# Shaping a nanobody against a WXG100 protein

Our target is a WXG100 family type VII secretion target from Lachnospiraceae.

Target sequence: MEVFKDIAKIQEVAAALSGKNKEFYDSFTELGVKLKTLDEQWEGDDKQAFITQINGDYKVYAEFYDNVNKFVAHLNEVIEKTLGNEKNNIAIVNNRG

Starting nanobody, numbered sequentially: QVQLQESGGGLVQPGGSLRLSCAASGGTFDKDVMSWVRQAPGEGREWVSSITGFRRKAFYADSVKGRFTIARDNVKNTLYLLMDSLKSDDTAVYYCAKSGPFAFFRDYDHWGQGTQVTVSS

In silico complex, binder last:
Amino acid sequence: MEVFKDIAKIQEVAAALSGKNKEFYDSFTELGVKLKTLDEQWEGDDKQAFITQINGDYKVYAEFYDNVNKFVAHLNEVIEKTLGNEKNNIAIVNNRG
Amino acid sequence: QVQLQESGGGLVQPGGSLRLSCAASGGTFDKDVMSWVRQAPGEGREWVSSITGFRRKAFYADSVKGRFTIARDNVKNTLYLLMDSLKSDDTAVYYCAKSGPFAFFRDYDHWGQGTQVTVSS
Repeated sequence: MEVFKDIAKIQEVAAALSGKNKEFYDSFTELGVKLKTLDEQWEGDDKQAFITQINGDYKVYAEFYDNVNKFVAHLNEVIEKTLGNEKNNIAIVNNRG
Repeated sequence: QVQLQESGGGLVQPGGSLRLSCAASGGTFDKDVMSWVRQAPGEGREWVSSITGFRRKAFYADSVKGRFTIARDNVKNTLYLLMDSLKSDDTAVYYCAKSGPFAFFRDYDHWGQGTQVTVSS
């Protein structure tokens, strides 16, 4: 059972999390673009080992990015359900009158 | 499946300008790094420019800095390369390319068919 004490504040946090998650995504892809120069200046087996290790590490960050997005989506679903319930309750009261 | 289609190439005189376009379809690309890569006759592919998805931060090879501008329109799923002050050395087939998610040093996962740019005096 989820109870949001201040819907407006939860909406603000959900938007901020989404925005920060996009910034994280861009920062990692920017690092990748900059490391392109390193790839062009580096030859050998150590480069391949480094690329494999970095790709493994990136998988963890990709899962974190996806999990934050899923959390934001969940927050928004609960917000919509909560607002819908309040709207239905208002409609019930008005119909009595 | 993602598909990329370049256009806007042609024959131009030195000092001239061209605008290349790359239309993307089959998915959203708002988070992906998009790039232009060129290949002159008898040479390997040369990275030209990249742009990030969310903040649209642009990066350029030294050979084109100050002359080329990369841009993207995520609403239209379209990538652009504005090329000014063209030189004969810019003659190449220009490819639009998409990076995979969270790519480091990784191969581009989708390529267009290329558009020819010819700069001749």

None of these binders has been made or tested, so every structure and outcome is a prediction.

## CDR2 and the tip of CDR3

We begin with G53D+F54R+F59L+A103L, and predicted binding drops. In the starting binder, Phe54 rests against target Lys22, Tyr25 and Asp26, while Phe59 covers target Glu30, Val33 and Lys34. The variant cannot be placed reliably, so we can only infer that losing these rings, or putting an acid near target Asp26, is costly.

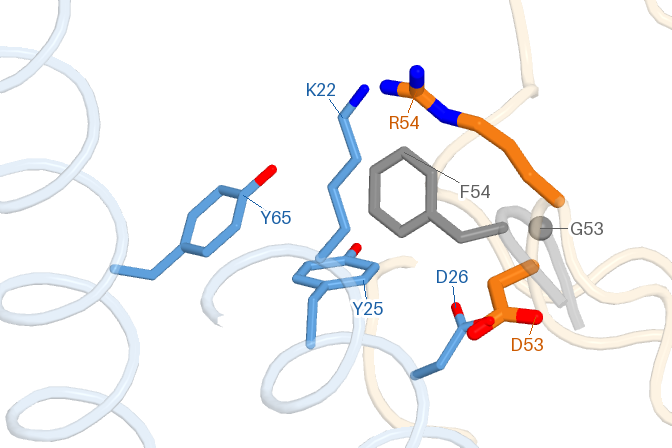
F54R and G53D are overlaid on the earlier pose, with old side chains gray, new ones orange, and target Lys22, Tyr25, Asp26 and Tyr65 blue. These views use one predicted model apiece and draw its polar contacts as dashes; the text follows the consensus of the predictions, so the two can differ.

If the binder undergoes T52Q+G53R+F102Y, the complex is expected to form less readily. Binder Phe102 starts among target Tyr25, Phe28, Tyr58, Tyr61, Ala62 and Tyr65, a largely aromatic pocket. An added hydroxyl may be hard to bury there, but we have no trustworthy structure, and the CDR2 substitutions could equally be responsible.

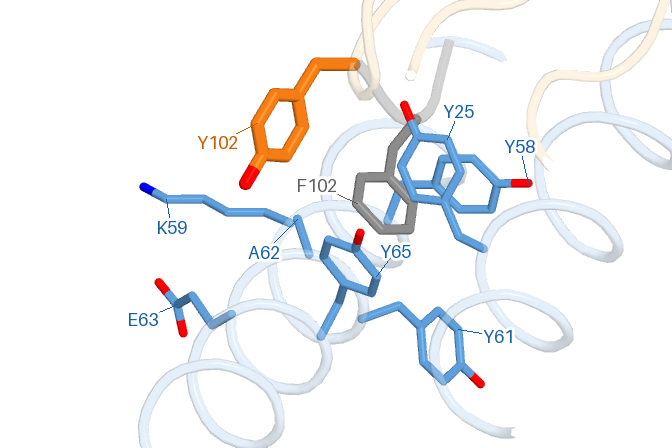
F102Y is overlaid on the earlier pose near target Tyr25, Tyr58, Tyr61 and Tyr65.

Adding F54D+F102W+F105W should make binding weaker. The binder's original Phe105 lies against target Leu35, Lys36 and Ile51, and the new arrangement is uncertain. The tryptophans may crowd this patch and the aromatic pocket, while binder Asp54 could repel target Asp26.

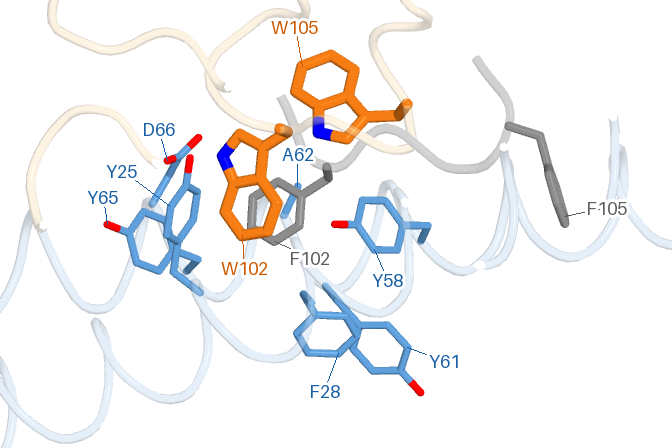
F102W and F105W appear with target Tyr25, Phe28, Tyr58, Tyr61 and Tyr65.

The S50F+F54L+F102V variant is predicted to underperform the starting design. It puts a ring where the small binder Ser50 meets target Val33, and shrinks both phenylalanines beside target Tyr25. No dependable complex emerges, though crowding in one place and lost coverage in another are plausible.

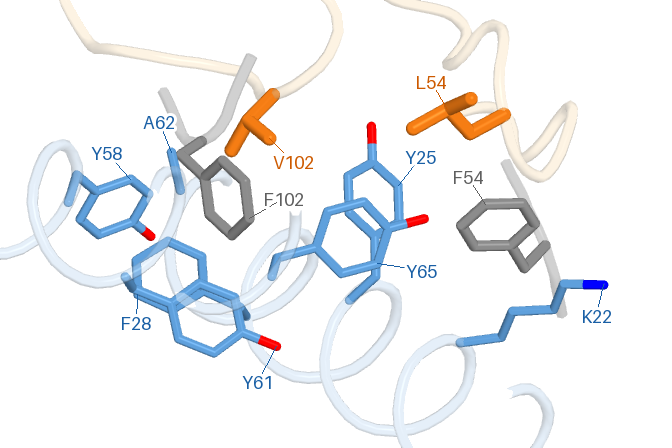
F102V and F54L appear with target Lys22, Tyr25, Phe28 and Tyr65.

With F105G+R106W in place, the target should be engaged better than by the starting design. Binder Gly105 gives up the phenylalanine's contacts, merely brushing target Lys36. Next door, where Arg106 only grazes target Tyr58, Trp106 reaches target Leu35, Lys36, Asp39 and Ile51, with a backbone hydrogen bond to Lys36.

The patch seems better served by a larger ring one position along, even though binder Phe102 loses target Phe28, Tyr58 and Tyr61. We carry both substitutions forward.

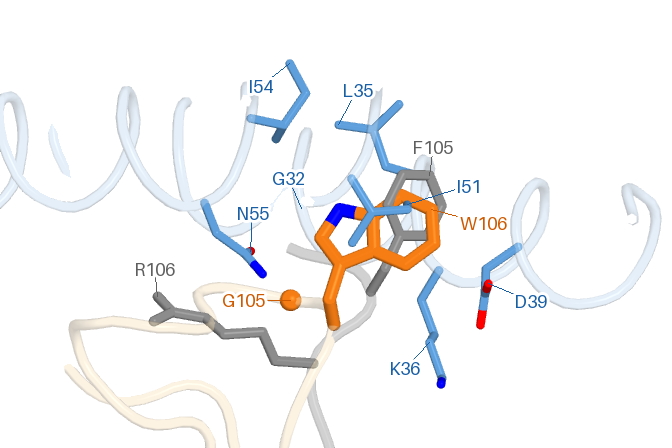
R106W and F105G appear with target Leu35, Lys36, Asp39 and Ile51.

## Along the target helix from Lys22 to Val33

Following K31D+F54Y+F59H+F102R, predicted binding is about the same, so we keep the best design so far. Binder Asp31, His59 and Asp32 gain hydrogen bonds to target Tyr65, Glu30 and Tyr25, respectively, and Tyr54 retains the backbone bond to target Asp26. Binder Arg102 forms a salt bridge with target Asp66, while Lys57 loses its bridge to target Glu30.

Gains and losses may cancel. Notice that the Phe102 being replaced contacts only target Lys59 here, so it may have little to lose.

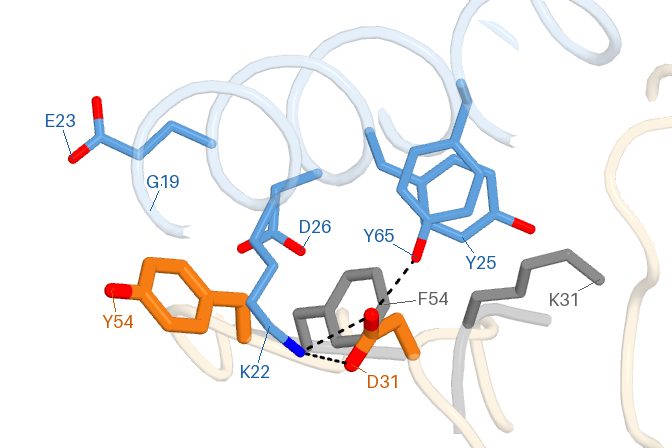
F54Y and K31D appear with target Lys22, Glu23, Tyr25, Asp26 and Tyr65.

Given V33A+F54Y+F104Y, predicted binding rises. Binder Tyr54 keeps a ring against target Lys22, Tyr25 and Asp26 and adds a hydrogen bond to Tyr65. The smaller binder Ala33 withdraws from target Thr29 and Val33, perhaps making room for framework Trp47, which now meets that valine. Binder Tyr104 keeps target Tyr58 and trades Phe28 for Lys59, and binder Asp32 bonds to target Tyr25. We cannot divide the credit, and all three go forward.

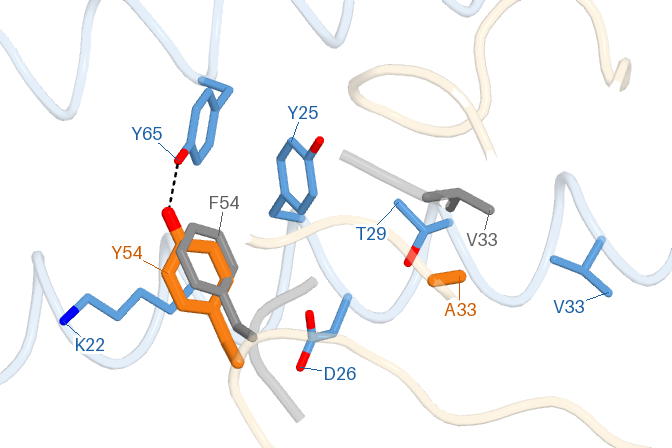
F54Y and V33A appear with target Tyr25, Asp26, Thr29, Val33 and Tyr65.

With T52F+F59W+S99Y+P101I, the complex is expected to form far less readily. Binder Tyr99 and Ile101 actually add contacts along the target helix. But Phe52 lacks threonine's hydrogen bond to target Asp26, binder Lys57 leaves target Glu30, and Phe102 loses a backbone bond to target Tyr25. Extra bulk apparently cannot repay the lost polar interactions.

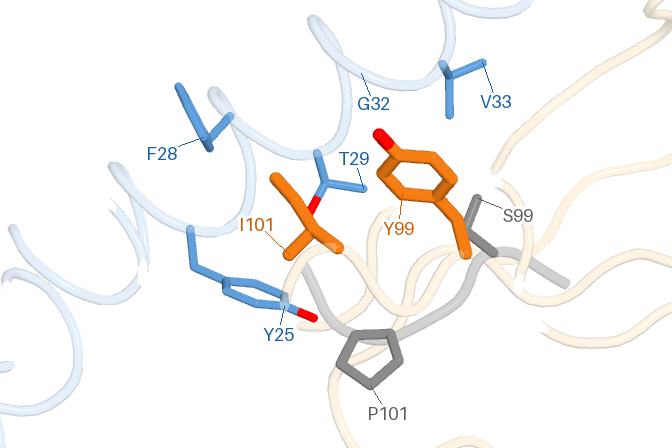
P101I and S99Y appear with target Tyr25, Phe28, Thr29, Gly32 and Val33.

## The aromatic pocket and the Leu35 patch

Adding T52R+F102M+Y104A should make binding much weaker. In the best design so far, binder Phe102 is back in the aromatic pocket and Tyr104 leans on target Tyr58 and Lys59. Removing both rings and the Thr52 hydroxyl plausibly undoes that fit, although the variant's own contacts remain unresolved.

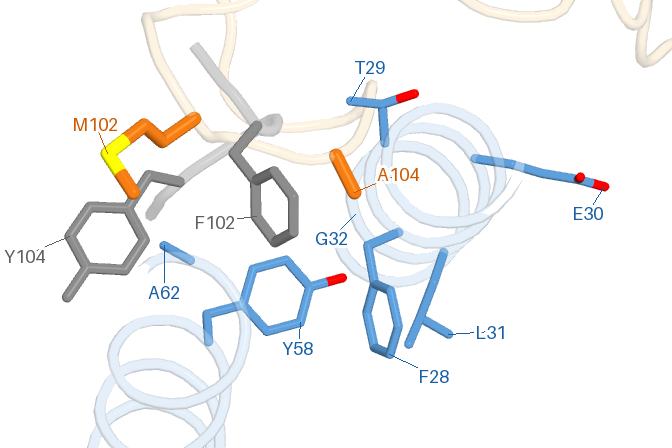
F102M and Y104A are overlaid on the earlier pose near target Phe28, Gly32, Tyr58 and Ala62.

The Y54V+F59D+W106Y variant is predicted to fall far short of the best design so far. It removes the binder's Tyr54 bond to target Tyr65, puts an acid near target Glu30, and shrinks the ring covering target Leu35 and Ile51. Without a reliable placement, each remains a suspect.

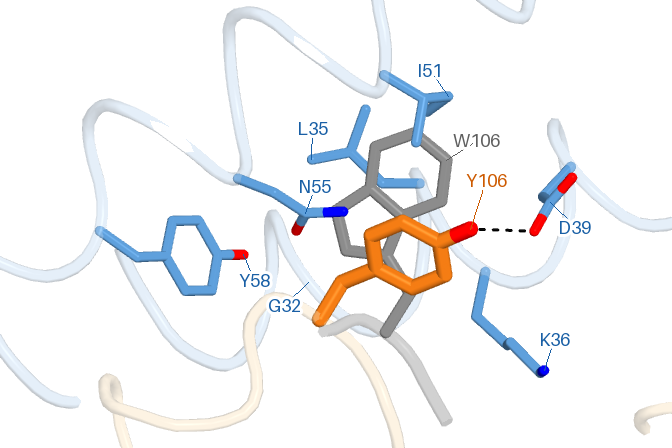
W106Y appears with target Leu35, Lys36, Asp39 and Ile51.

With K31Y+Y54T+W106E in place, the target should be engaged far less well. Binder Lys31 and Tyr54 both contact target Tyr25 beforehand, and we cannot say where their replacements settle. Glutamate looks a poor substitute for binder Trp106, facing greasy target Leu35 and Ile51 and acidic Asp39.

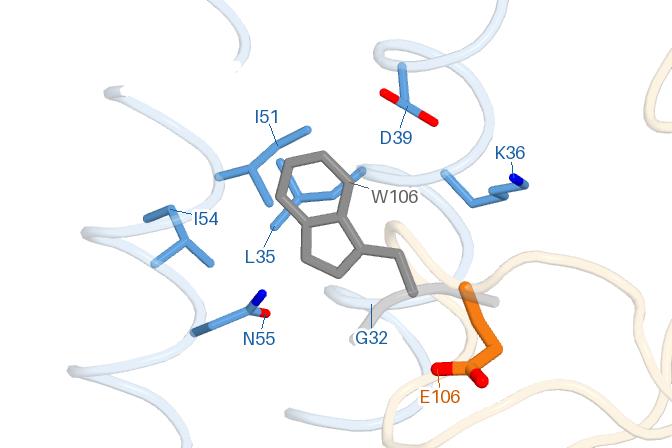
W106E is overlaid on the earlier pose near target Leu35, Lys36, Asp39 and Ile51.

Following Y54H+F102L, predicted binding is greatly reduced, and no convincing complex emerges. Histidine is shorter than binder Tyr54 and may miss target Tyr65. Leucine is hydrophobic, but lacks the flat face that binder Phe102 offers the pocket. Shape may therefore matter as much as chemical class.

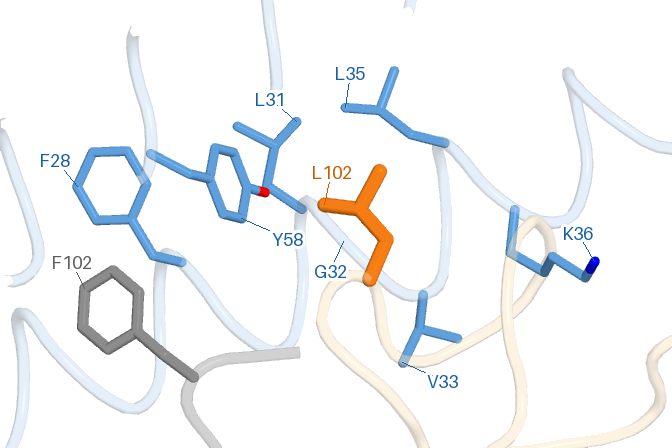
F102L is overlaid on the earlier pose near target Phe28, Leu31, Leu35 and Tyr58.

Given A33L+R55T+W106S, predicted binding drops. Binder Leu33 fills in against target Thr29 and Val33, and Thr55 exchanges arginine's salt bridge to target Glu23 for a hydrogen bond to Asp26. Ser106 holds none of the tryptophan's contacts. Binder Tyr104 moves onto target Leu35, Ile51 and Ile54, which may cushion the loss.

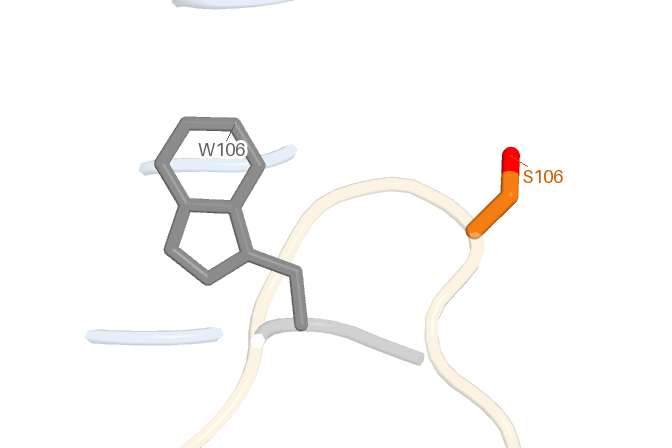
W106S is shown with the old binder overlaid on the new pose and no target residue near enough to draw.

## Around target Tyr25 and Asp26

If the binder undergoes R55G+R56G+G100D+D109F, the complex is expected to form far more readily. Binder Gly55 keeps the backbone bond to target Asp26 but loses the bridge to Glu23. Gly56 and Asp100 make no lasting contact, and Phe109 only skims target Lys36, so local contacts do not explain the gain.

The whole binder shifts, however. Its Lys31 gains a backbone bond to target Tyr25, Ala33 meets target Thr29, and Trp47 reaches target Lys36, while Trp106 leaves target Ile51. Flexible glycines or the reduced positive charge may permit this seating. All four substitutions go forward.

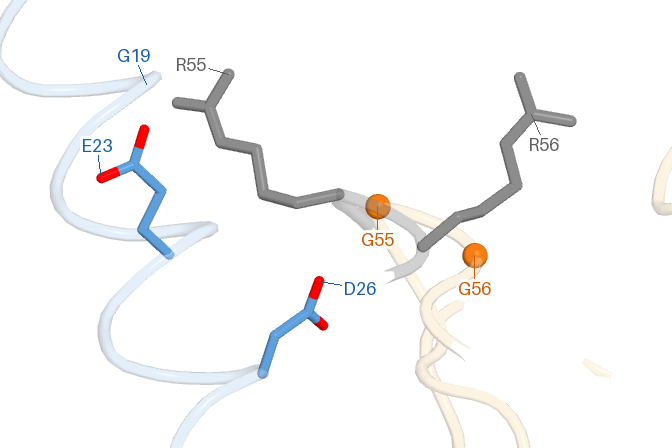
R55G and R56G appear with target Gly19, Glu23 and Asp26.

Adding D32E+Y54P should make binding much weaker. Beforehand, binder Asp32 hydrogen-bonds to target Tyr25, and Tyr54 to target Asp26 and Tyr65. Proline removes the aromatic ring and constrains the backbone, while glutamate may overreach, but the modelled complex is too uncertain to confirm either explanation.

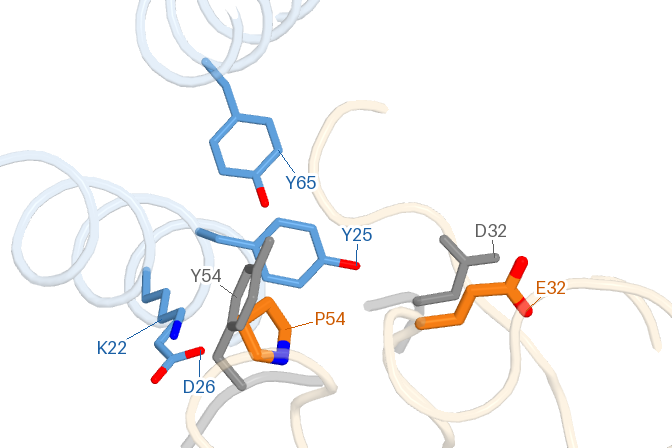
Y54P and D32E appear with target Lys22, Tyr25, Asp26 and Tyr65.

The D32N+T52L variant is predicted to underperform the best design so far by a wide margin. Binder Asn32 loses the hydrogen bond to target Tyr25. Leu52 still touches target Asp26 and Thr29 and adds Glu30, but cannot make threonine's bond. Binder Tyr104 also loses its bond to target Asp39. Again, precise polar pairing seems worth more than added surface.

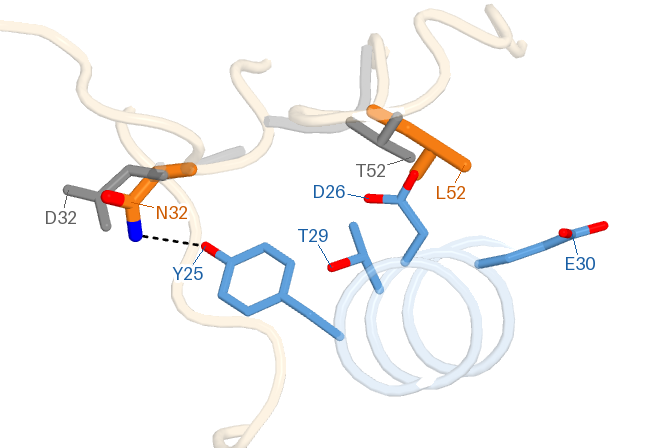
T52L and D32N appear with target Tyr25, Asp26, Thr29 and Glu30.

## The whole interface

The overall best design carries V33A+F54Y+R55G+R56G+G100D+F104Y+F105G+R106W+D109F. Its interface is confidently modelled, and its predicted binding is far better than at the start.

Its sequence: QVQLQESGGGLVQPGGSLRLSCAASGGTFDKDAMSWVRQAPGEGREWVSSITGYGGKAFYADSVKGRFTIARDNVKNTLYLLMDSLKSDDTAVYYCAKSDPFAYGWDYFHWGQGTQVTVSS

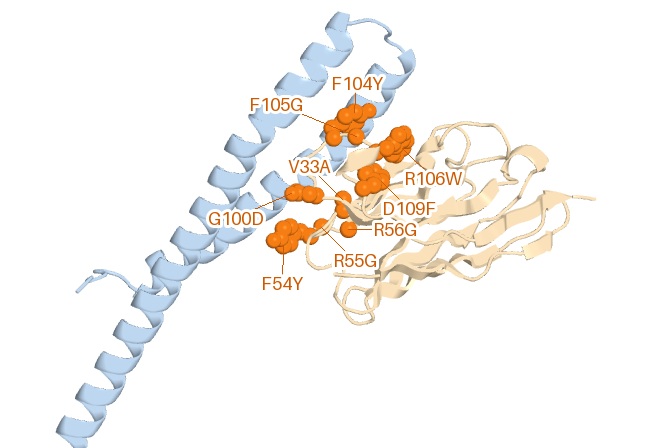
The final complex shows the target in pale blue, the binder in pale orange, and side chains that differ from the start as orange spheres.

So what does this target want? The predictions favor aromatic side chains at several binder sites. Phe102 fills the pocket around target Phe28 and Tyr61. Tyr54 lies against target Tyr25 and bonds to Tyr65. Tyr104 now covers target Leu35 and Ile51 and bonds to Asp39, with Trp106 alongside at target Lys36. Binder Trp47 and Phe59 flank target Val33.

Among those rings, they favor specific polar partners: binder Asp32 for target Tyr25, Thr52 for target Asp26, and Lys57 for target Glu30. Small residues at binder positions 33, 55, 56 and 105 accompany the gains, though none is tried alone.

They argue against bulk at binder position 52, nonaromatic residues at 54, smaller side chains in place of Trp106, changes to Asp32, and replacing Phe102 while it occupies its pocket. Because every variant combines substitutions, each of these preferences remains an inference.